# Varying a minibinder against a winged helix-turn-helix regulator

The surface covered by this binder is a helical patch on a winged helix-turn-helix transcriptional regulator from Actinomycetes. Two stretches of the target chain meet there, setting phenylalanine, methionine and alanine among polar and charged side chains.

Target sequence: MASEVRPDQQHLSTSTAPTSAQLHSAAETFAMLATPTRLHLVWLLAQQDRDVGSLAESVGVPVATVSQHLAKLRFTGLVTSHRDGRRQIYSVDDPHVVTLVDQIFRHISPDGTLSPDGSLTAADALARAQATIPAR

The binder has 92 residues and faces this patch with its helices 2 and 5.

Starting binder sequence: SLMGYVKSFDLSDSNKEVIVEILIDVKDANAKGPKGDQEKVVSDIYKKHKDDLDEKSRDDIYKLLMMVAREVAKKPTVAEKNRVMFQVIDAL

Folding the sequences together gives this model.
Amino acid sequence: MASEVRPDQQHLSTSTAPTSAQLHSAAETFAMLATPTRLHLVWLLAQQDRDVGSLAESVGVPVATVSQHLAKLRFTGLVTSHRDGRRQIYSVDDPHVVTLVDQIFRHISPDGTLSPDGSLTAADALARAQATIPAR
Amino acid sequence: SLMGYVKSFDLSDSNKEVIVEILIDVKDANAKGPKGDQEKVVSDIYKKHKDDLDEKSRDDIYKLLMMVAREVAKKPTVAEKNRVMFQVIDAL
């Protein structure tokens, strides 16, 4: 009787199939993140709130380009904003978005290949050694 | 086309931000329940934001927003309405 404990197998949060509406909404969310620049912006904002100038400097593209990506991210609800004096400050406030982005990058090695979490540990060590020296 | 019309305007960054705020508010209003009169929804939201727009651009931006409202009204679902507005933002 006590030995009947089984781990969860192949199940997510429910046995009910997703609705068509859920599938389309999830697909639109993933499509939003499928642009490398937008994904990078969401990752930066998951670390801390920033203005458009700081974001543009960090991703290495013009402010106008970042503004366009931020407008799309704001419309979909992945990013929020508020005014702080004369500047618009952008945020990722939803912890589910933060977790999603974190899990994506934990699964991908620095060379861009998909890997188990154990492989990410080795890749994290390599990335950590390189992250303290700016690329020149 | 509507998207070509949007790109033909020389809109300031400030005006673009206000248009985005308007479209976010329209999305939020539609999410609260069915809205049969999209021109009224968009017009009411425009009135809340119009003082943040450059005065010389207000009429052209209102015309653009009414064109958006008419295209949004043709779409039967909130998701399809949101796709129209997203396309407008993409064209800004």

All structures and binding effects here are computed, and none has been checked by experiment. Each design makes changes to the current lead, initially the starting binder, and is compared with it.

## Design 1: p.Lys27Ile and p.Phe86Tyr

Binder Lys27, on helix 2, rests against target Phe75, while binder Phe86, on helix 5, touches target Met32, Lys72, Phe75 and Thr76. With isoleucine and tyrosine in their places, predicted affinity decreases sharply. The complex cannot be modeled reliably, so there are no new contacts to read. The branched isoleucine or the added hydroxyl might fit poorly, but their effects cannot be separated.

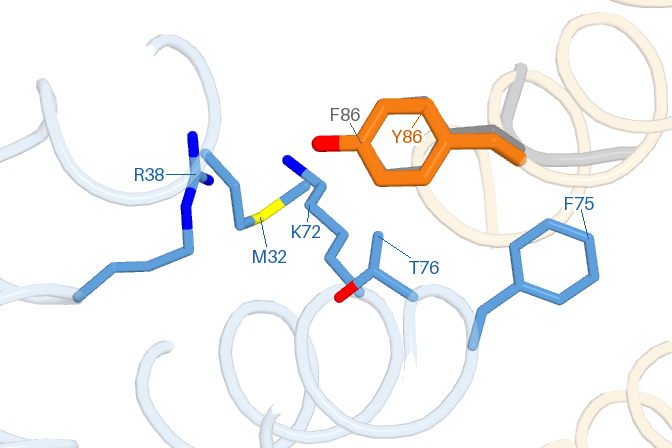
The p.Phe86Tyr variant is laid onto the earlier pose near target Met32, Lys72, Phe75 and Thr76, with the old side chain gray, the new one orange and target residues blue. Each close-up shows one of several predicted models, with close polar atoms joined by dashes; only those that persist from model to model count as bonds in the text.

## Design 2: p.Phe86Arg

Arginine alone replaces the binder's Phe86 ring, which lies against target Met32, Lys72, Phe75 and Thr76. Predicted affinity is about the same, and the starting binder remains the current lead. The arginine leans on target Phe75 and forms a salt bridge with target Glu28, which may make up for the lost aromatic packing.

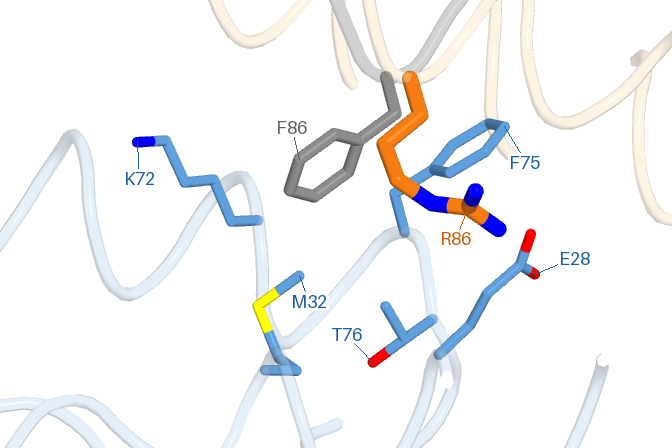
The p.Phe86Arg change is shown with target Glu28, Met32, Lys72, Phe75 and Thr76.

## Design 3: p.Lys27Asn and p.Ile89Trp

Binder Lys27, beside target Phe75, becomes asparagine. Tryptophan replaces Ile89 on helix 5, which touches target Ala71, Lys72 and Phe75 and makes a backbone hydrogen bond to target Gln68. The result is a large decrease in predicted affinity, with no dependable binding orientation. The indole may be too bulky for this spot, although shortening the lysine could also contribute.

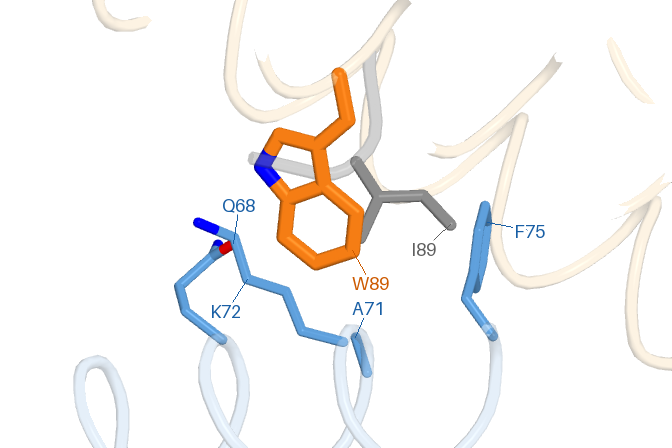
Target Gln68, Ala71, Lys72 and Phe75 are drawn around p.Ile89Trp.

## Design 4: p.Val20Ile and p.Arg83His

On helix 2, Val20 touches target Ala71 and becomes isoleucine. On helix 5, Arg83 forms a salt bridge with target Glu28 and becomes histidine. Predicted affinity increases, and both changes enter the current lead.

Ile20 reaches target Lys72 as well as Ala71, His83 hydrogen-bonds to target Glu28, and binder Glu17 gains a hydrogen bond to target Ser67. Isoleucine's extra carbon plausibly fills space at the interface, though neither change is tested alone.

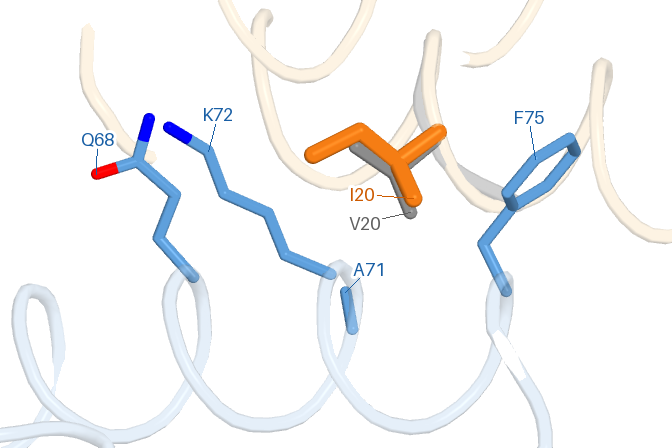
The p.Val20Ile change appears with target Gln68, Ala71, Lys72 and Phe75, the old binder laid onto the new pose.

## Design 5: p.Ile24Met

Binder Ile24, on helix 2, lies against target Arg74 and Phe75. When methionine replaces it, predicted affinity decreases greatly. Methionine has the same partners, while binder Phe86 gains contact with target Phe75 and binder Glu17 loses its packing against target Ser67. These shifts hardly explain so large a loss. Perhaps the site prefers isoleucine's compact shape to a longer, more flexible chain.

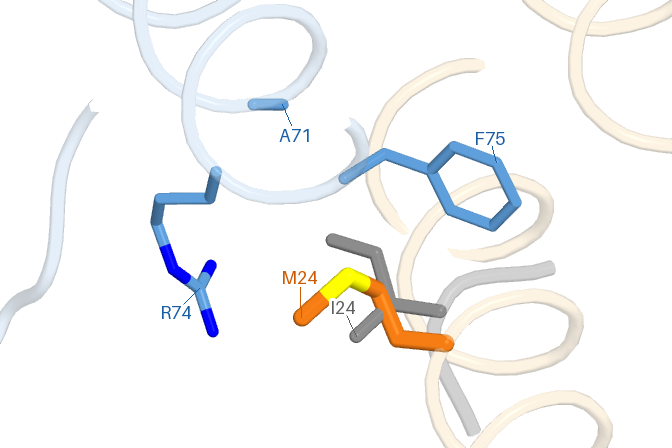
The p.Ile24Met change is shown beside target Ala71, Arg74 and Phe75.

## Design 6: p.Ile24Gln and p.Lys27Ala

Glutamine replaces binder Ile24, next to target Arg74 and Phe75. Alanine replaces binder Lys27, which in the current lead both touches Phe75 and hydrogen-bonds to its backbone. Predicted affinity decreases steeply, and the binder cannot be placed with confidence. Both changes remove hydrocarbon from around the target's ring, which is a plausible cause.

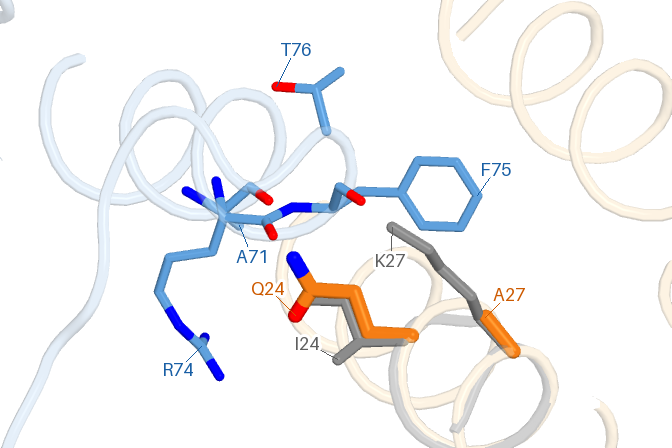
The variant with p.Ile24Gln and p.Lys27Ala is laid onto the earlier pose beside target Ala71, Arg74, Phe75 and Thr76.

## Design 7: p.Phe86Lys and p.Asp90Glu

Binder Phe86 now sits against target Glu28, Met32 and Thr76, and Asp90, a turn along helix 5, grazes target Lys72. Changing them to lysine and glutamate brings a large decrease in predicted affinity.

Lys86 pairs with target Glu28 and touches Phe75, while Glu90 stays marginal. Binder Glu17 trades target Ser67 for a salt bridge with Arg74, and binder Ile20 loses target Lys72. Arginine is tolerated at position 86 in the starting binder, so loss of the ring is probably not the whole explanation.

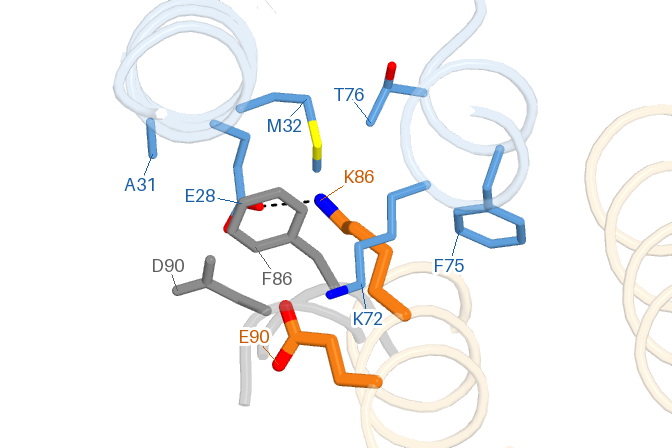
The p.Phe86Lys and p.Asp90Glu changes appear with target Glu28, Met32, Lys72, Phe75 and Thr76.

## Design 8: p.Asp13Pro

Proline replaces Asp13, which sits early in helix 2 and only brushes target Ala64 and Gln68. Predicted affinity hardly moves, and the change is not kept. The proline makes no lasting contact with the target. There is little to lose here, and the first turn of a helix often accommodates proline, which may explain the tolerance.

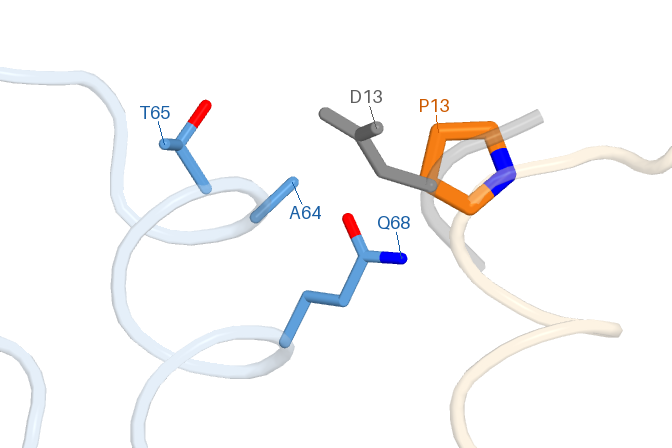
Target Ala64, Thr65 and Gln68 are drawn near p.Asp13Pro.

## Design 9: p.Asp13Pro and p.Met85Leu

The same proline change, near target Ala64 and Gln68, is joined by leucine in place of Met85, a helix 5 residue resting on target Phe75. This time predicted affinity decreases. Pro13 skims target Ala64 and Leu85 still meets Phe75, but binder Phe86 loses target Thr76. Since proline alone is neutral, leucine is the likelier cause, perhaps because its branching disturbs the neighboring packing.

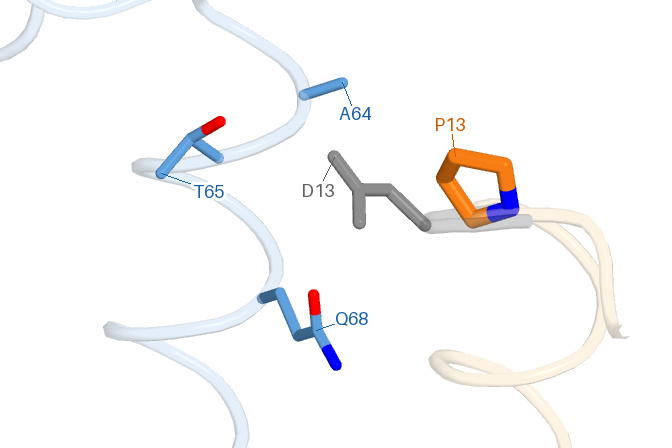
This design's p.Asp13Pro change is shown with target Ala64, Thr65 and Gln68.

## Design 10: p.Glu21Asn

Binder Glu21, on helix 2, forms a salt bridge with target Arg74. With the shorter, neutral asparagine there, predicted affinity increases, and this design becomes the current lead.

Asn21 hydrogen-bonds to the same arginine. Binder Asp13 now packs against target Ala64 and hydrogen-bonds to Thr65, while binder Glu17 loses its hydrogen bond to target Ser67. The shorter side chain may let helix 2 settle more favorably, outweighing an exposed charge pair that water would already weaken.

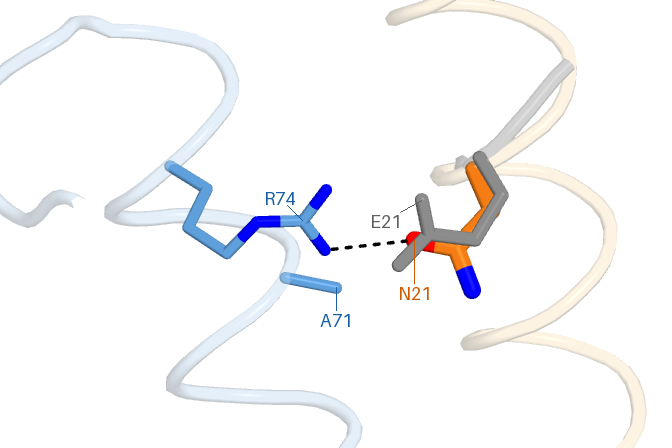
The p.Glu21Asn change appears beside target Ala71 and Arg74.

## Design 11: p.Glu17Ala and p.Lys27Gln

On helix 2, Glu17 lies against target Ser67 and Gln68 and becomes alanine. Binder Lys27, which touches target Phe75 and hydrogen-bonds to its backbone, becomes glutamine. Predicted affinity is essentially unchanged, so the current lead stays. Both replacements preserve those contacts, and binder Asp90 picks up target Met32. Glutamine seems long enough to stand in for lysine as a hydrogen-bond donor.

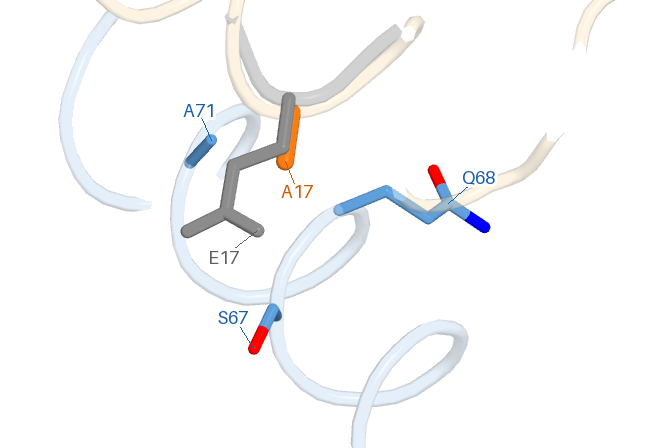
Target Ser67, Gln68 and Ala71 are shown with p.Glu17Ala.

## Design 12: p.Leu23Phe

Leu23, on helix 2, makes only glancing contact with target Phe75 in the current lead. Changing it to phenylalanine leaves predicted affinity about level, and leucine is retained. The new ring does pack against Phe75, but more contact at this position apparently brings no net benefit.

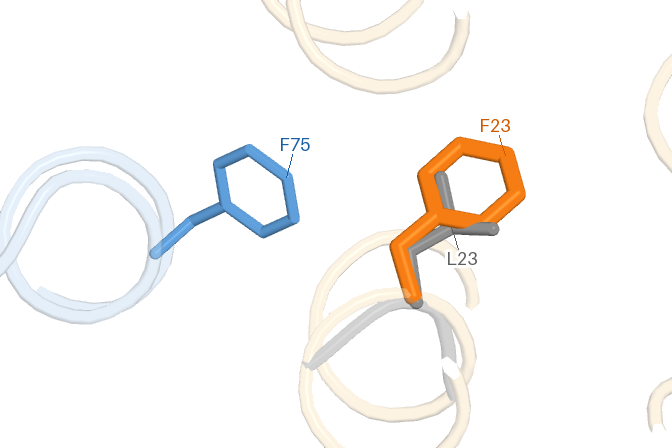
The p.Leu23Phe change is drawn next to target Phe75.

## Design 13: p.Glu17Ala and p.His83Arg

Alanine again replaces binder Glu17, against target Ser67 and Gln68, while binder His83, hydrogen-bonded to target Glu28, returns to arginine. Predicted affinity increases, and both changes are carried forward.

Ala17 keeps the same partners, and binder Asp90 gains target Met32. Arg83 now lies against target His24 instead of resuming its salt bridge with Glu28. Comparison with design 11 suggests that arginine helps in this setting, but alanine has a different companion change there, so the credit remains uncertain.

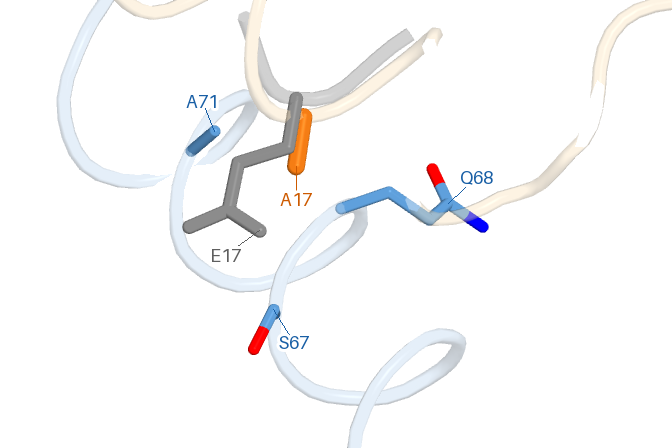
This design's p.Glu17Ala change appears with target Ser67, Gln68 and Ala71.

## Design 14: p.Phe86Lys and p.Asp90Val

Lysine replaces binder Phe86, which touches target Glu28, Met32 and Thr76, and valine replaces binder Asp90, which also touches Met32. A large decrease in predicted affinity follows. Lys86 forms a salt bridge with target Glu28 and contacts Phe75, Val90 scarcely reaches Met32, and binder Arg83 loses target His24. The new charge pair apparently fails to offset the weaker packing along helix 5.

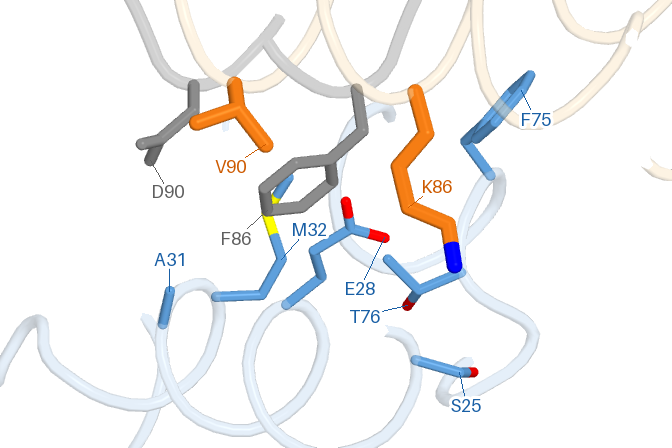
The p.Phe86Lys and p.Asp90Val changes are shown with target Glu28, Met32, Phe75 and Thr76.

## Design 15: p.Asn21Gln and p.Ile24Thr

Binder Asn21, hydrogen-bonded to target Arg74, lengthens to glutamine, and binder Ile24, against target Arg74 and Phe75, shrinks to threonine. Predicted affinity decreases. Gln21 keeps the hydrogen bond, but Thr24 reaches only Phe75. Threonine is branched like isoleucine yet may be too small and polar, and the extra length at position 21 could also carry a cost.

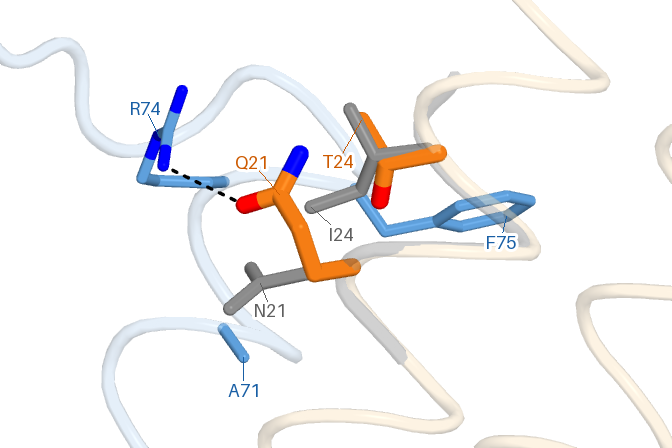
Target Ala71, Arg74 and Phe75 are drawn with p.Ile24Thr and p.Asn21Gln.

## Design 16: p.Phe9Leu

Phe9 lies in a binder loop and has no persistent contact with the target. With leucine in its place, predicted affinity stays much the same, and the change is set aside. Leucine does not engage the target either, which probably explains the indifference.

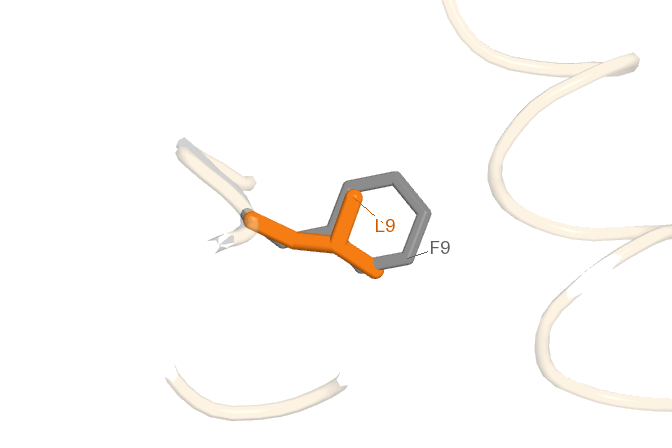
The p.Phe9Leu change is shown with no target residue near enough to draw.

## Design 17: p.Arg83Leu

Binder Arg83 rests against target His24, and here it alone is changed, to leucine. Predicted affinity decreases. The leucine only brushes target His24 and Glu28, suggesting that a shorter, purely nonpolar side chain is a poor match for this polar part of the site.

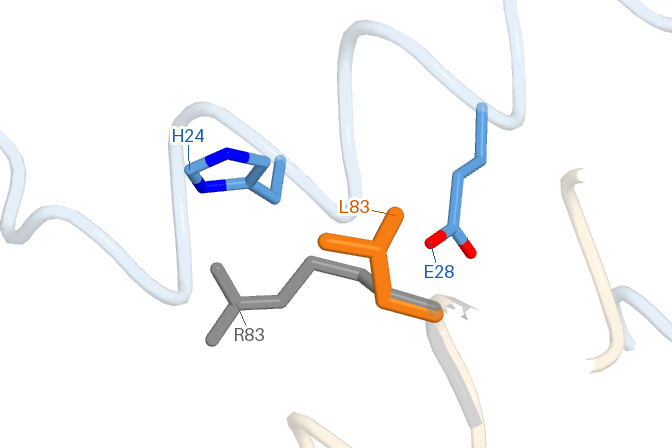
The p.Arg83Leu change appears beside target His24 and Glu28.

## Design 18: p.Ile24Gln and p.Leu92Phe

Glutamine replaces binder Ile24, against target Arg74 and Phe75, and phenylalanine replaces the binder's terminal Leu92, which grazes target Lys72. Together they decrease predicted affinity. Gln24 touches Phe75 and hydrogen-bonds to its backbone but loses Arg74, while Phe92 remains peripheral. The hydrogen bond may not repay the loss of isoleucine's fit, though the terminal change cannot be ruled out.

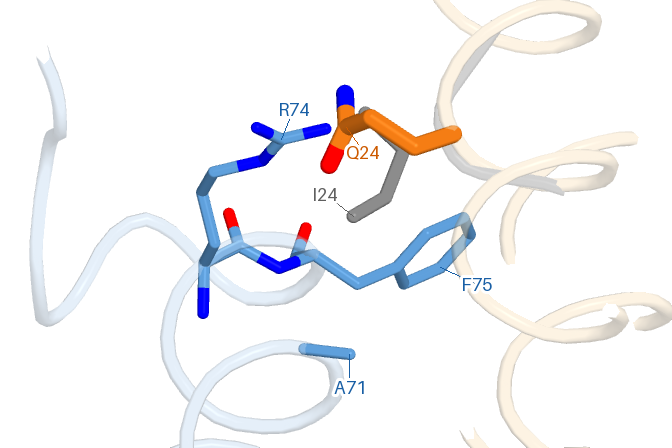
The p.Ile24Gln change is shown with target Ala71, Arg74 and Phe75.

## Design 19: p.Arg83Lys and p.Phe86Leu

Binder Arg83, against target His24, becomes lysine, and binder Phe86, against target Glu28, Met32 and Thr76, becomes leucine. Predicted affinity decreases sharply.

Lys83 finds no stable partner, and Leu86 touches target Met32 and Phe75. On helix 2, Asp13 and Ala17 lose target Gln68, and Lys27 loses its hydrogen bond to the target backbone. Preserving charge and hydrophobicity seems insufficient, perhaps because the new shapes alter how the whole binder sits.

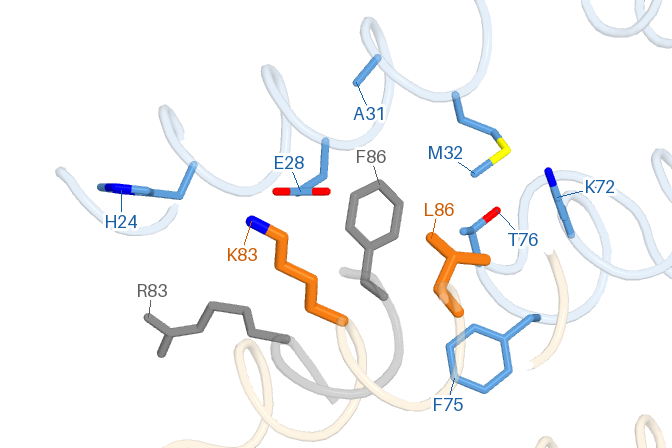
The p.Phe86Leu and p.Arg83Lys changes appear with target His24, Glu28, Met32, Phe75 and Thr76.

## The final design

Design 13 is the best overall, with a large increase in predicted affinity over the start and a confidently modeled interface. It carries p.Glu17Ala, p.Val20Ile and p.Glu21Asn, with position 83 back at its original arginine.

Final binder sequence: SLMGYVKSFDLSDSNKAVIINILIDVKDANAKGPKGDQEKVVSDIYKKHKDDLDEKSRDDIYKLLMMVAREVAKKPTVAEKNRVMFQVIDAL

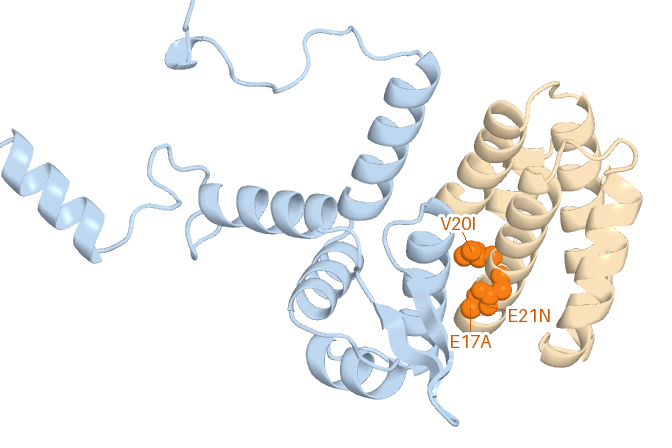
The whole final complex has the target in pale blue and the binder in pale orange, with side chains that differ from the start as orange spheres.

## What this target wants from a binder

The predictions favor closely fitted hydrocarbon around target Phe75 and its neighbors Ala71, Lys72 and Arg74, supplied by binder Ile20, Ile24, Met85 and Ile89. Shape appears to matter as much as hydrophobicity. Every design that replaces Ile24 loses predicted affinity, as do those with leucine at 85 or tryptophan at 89, although only p.Ile24Met is tested alone. Binder position 27 seems to suit a long donor, lysine or glutamine, that reaches the backbone of target Phe75.

Phenylalanine at binder position 86 covers target Glu28, Met32 and Thr76. Arginine is tolerated there in the starting binder, whereas the paired changes that include tyrosine, lysine or leucine are all strongly disfavored. At binder position 83, arginine against target His24 is preferred to leucine.

Toward the polar rim, the models favor compact binder residues: Asn21 hydrogen-bonded to target Arg74, with Ala17 sufficient beside target Ser67 and Gln68. They give no reason to enlarge binder position 23 or alter position 9, and they caution against counting on a salt bridge to improve a position that already packs well.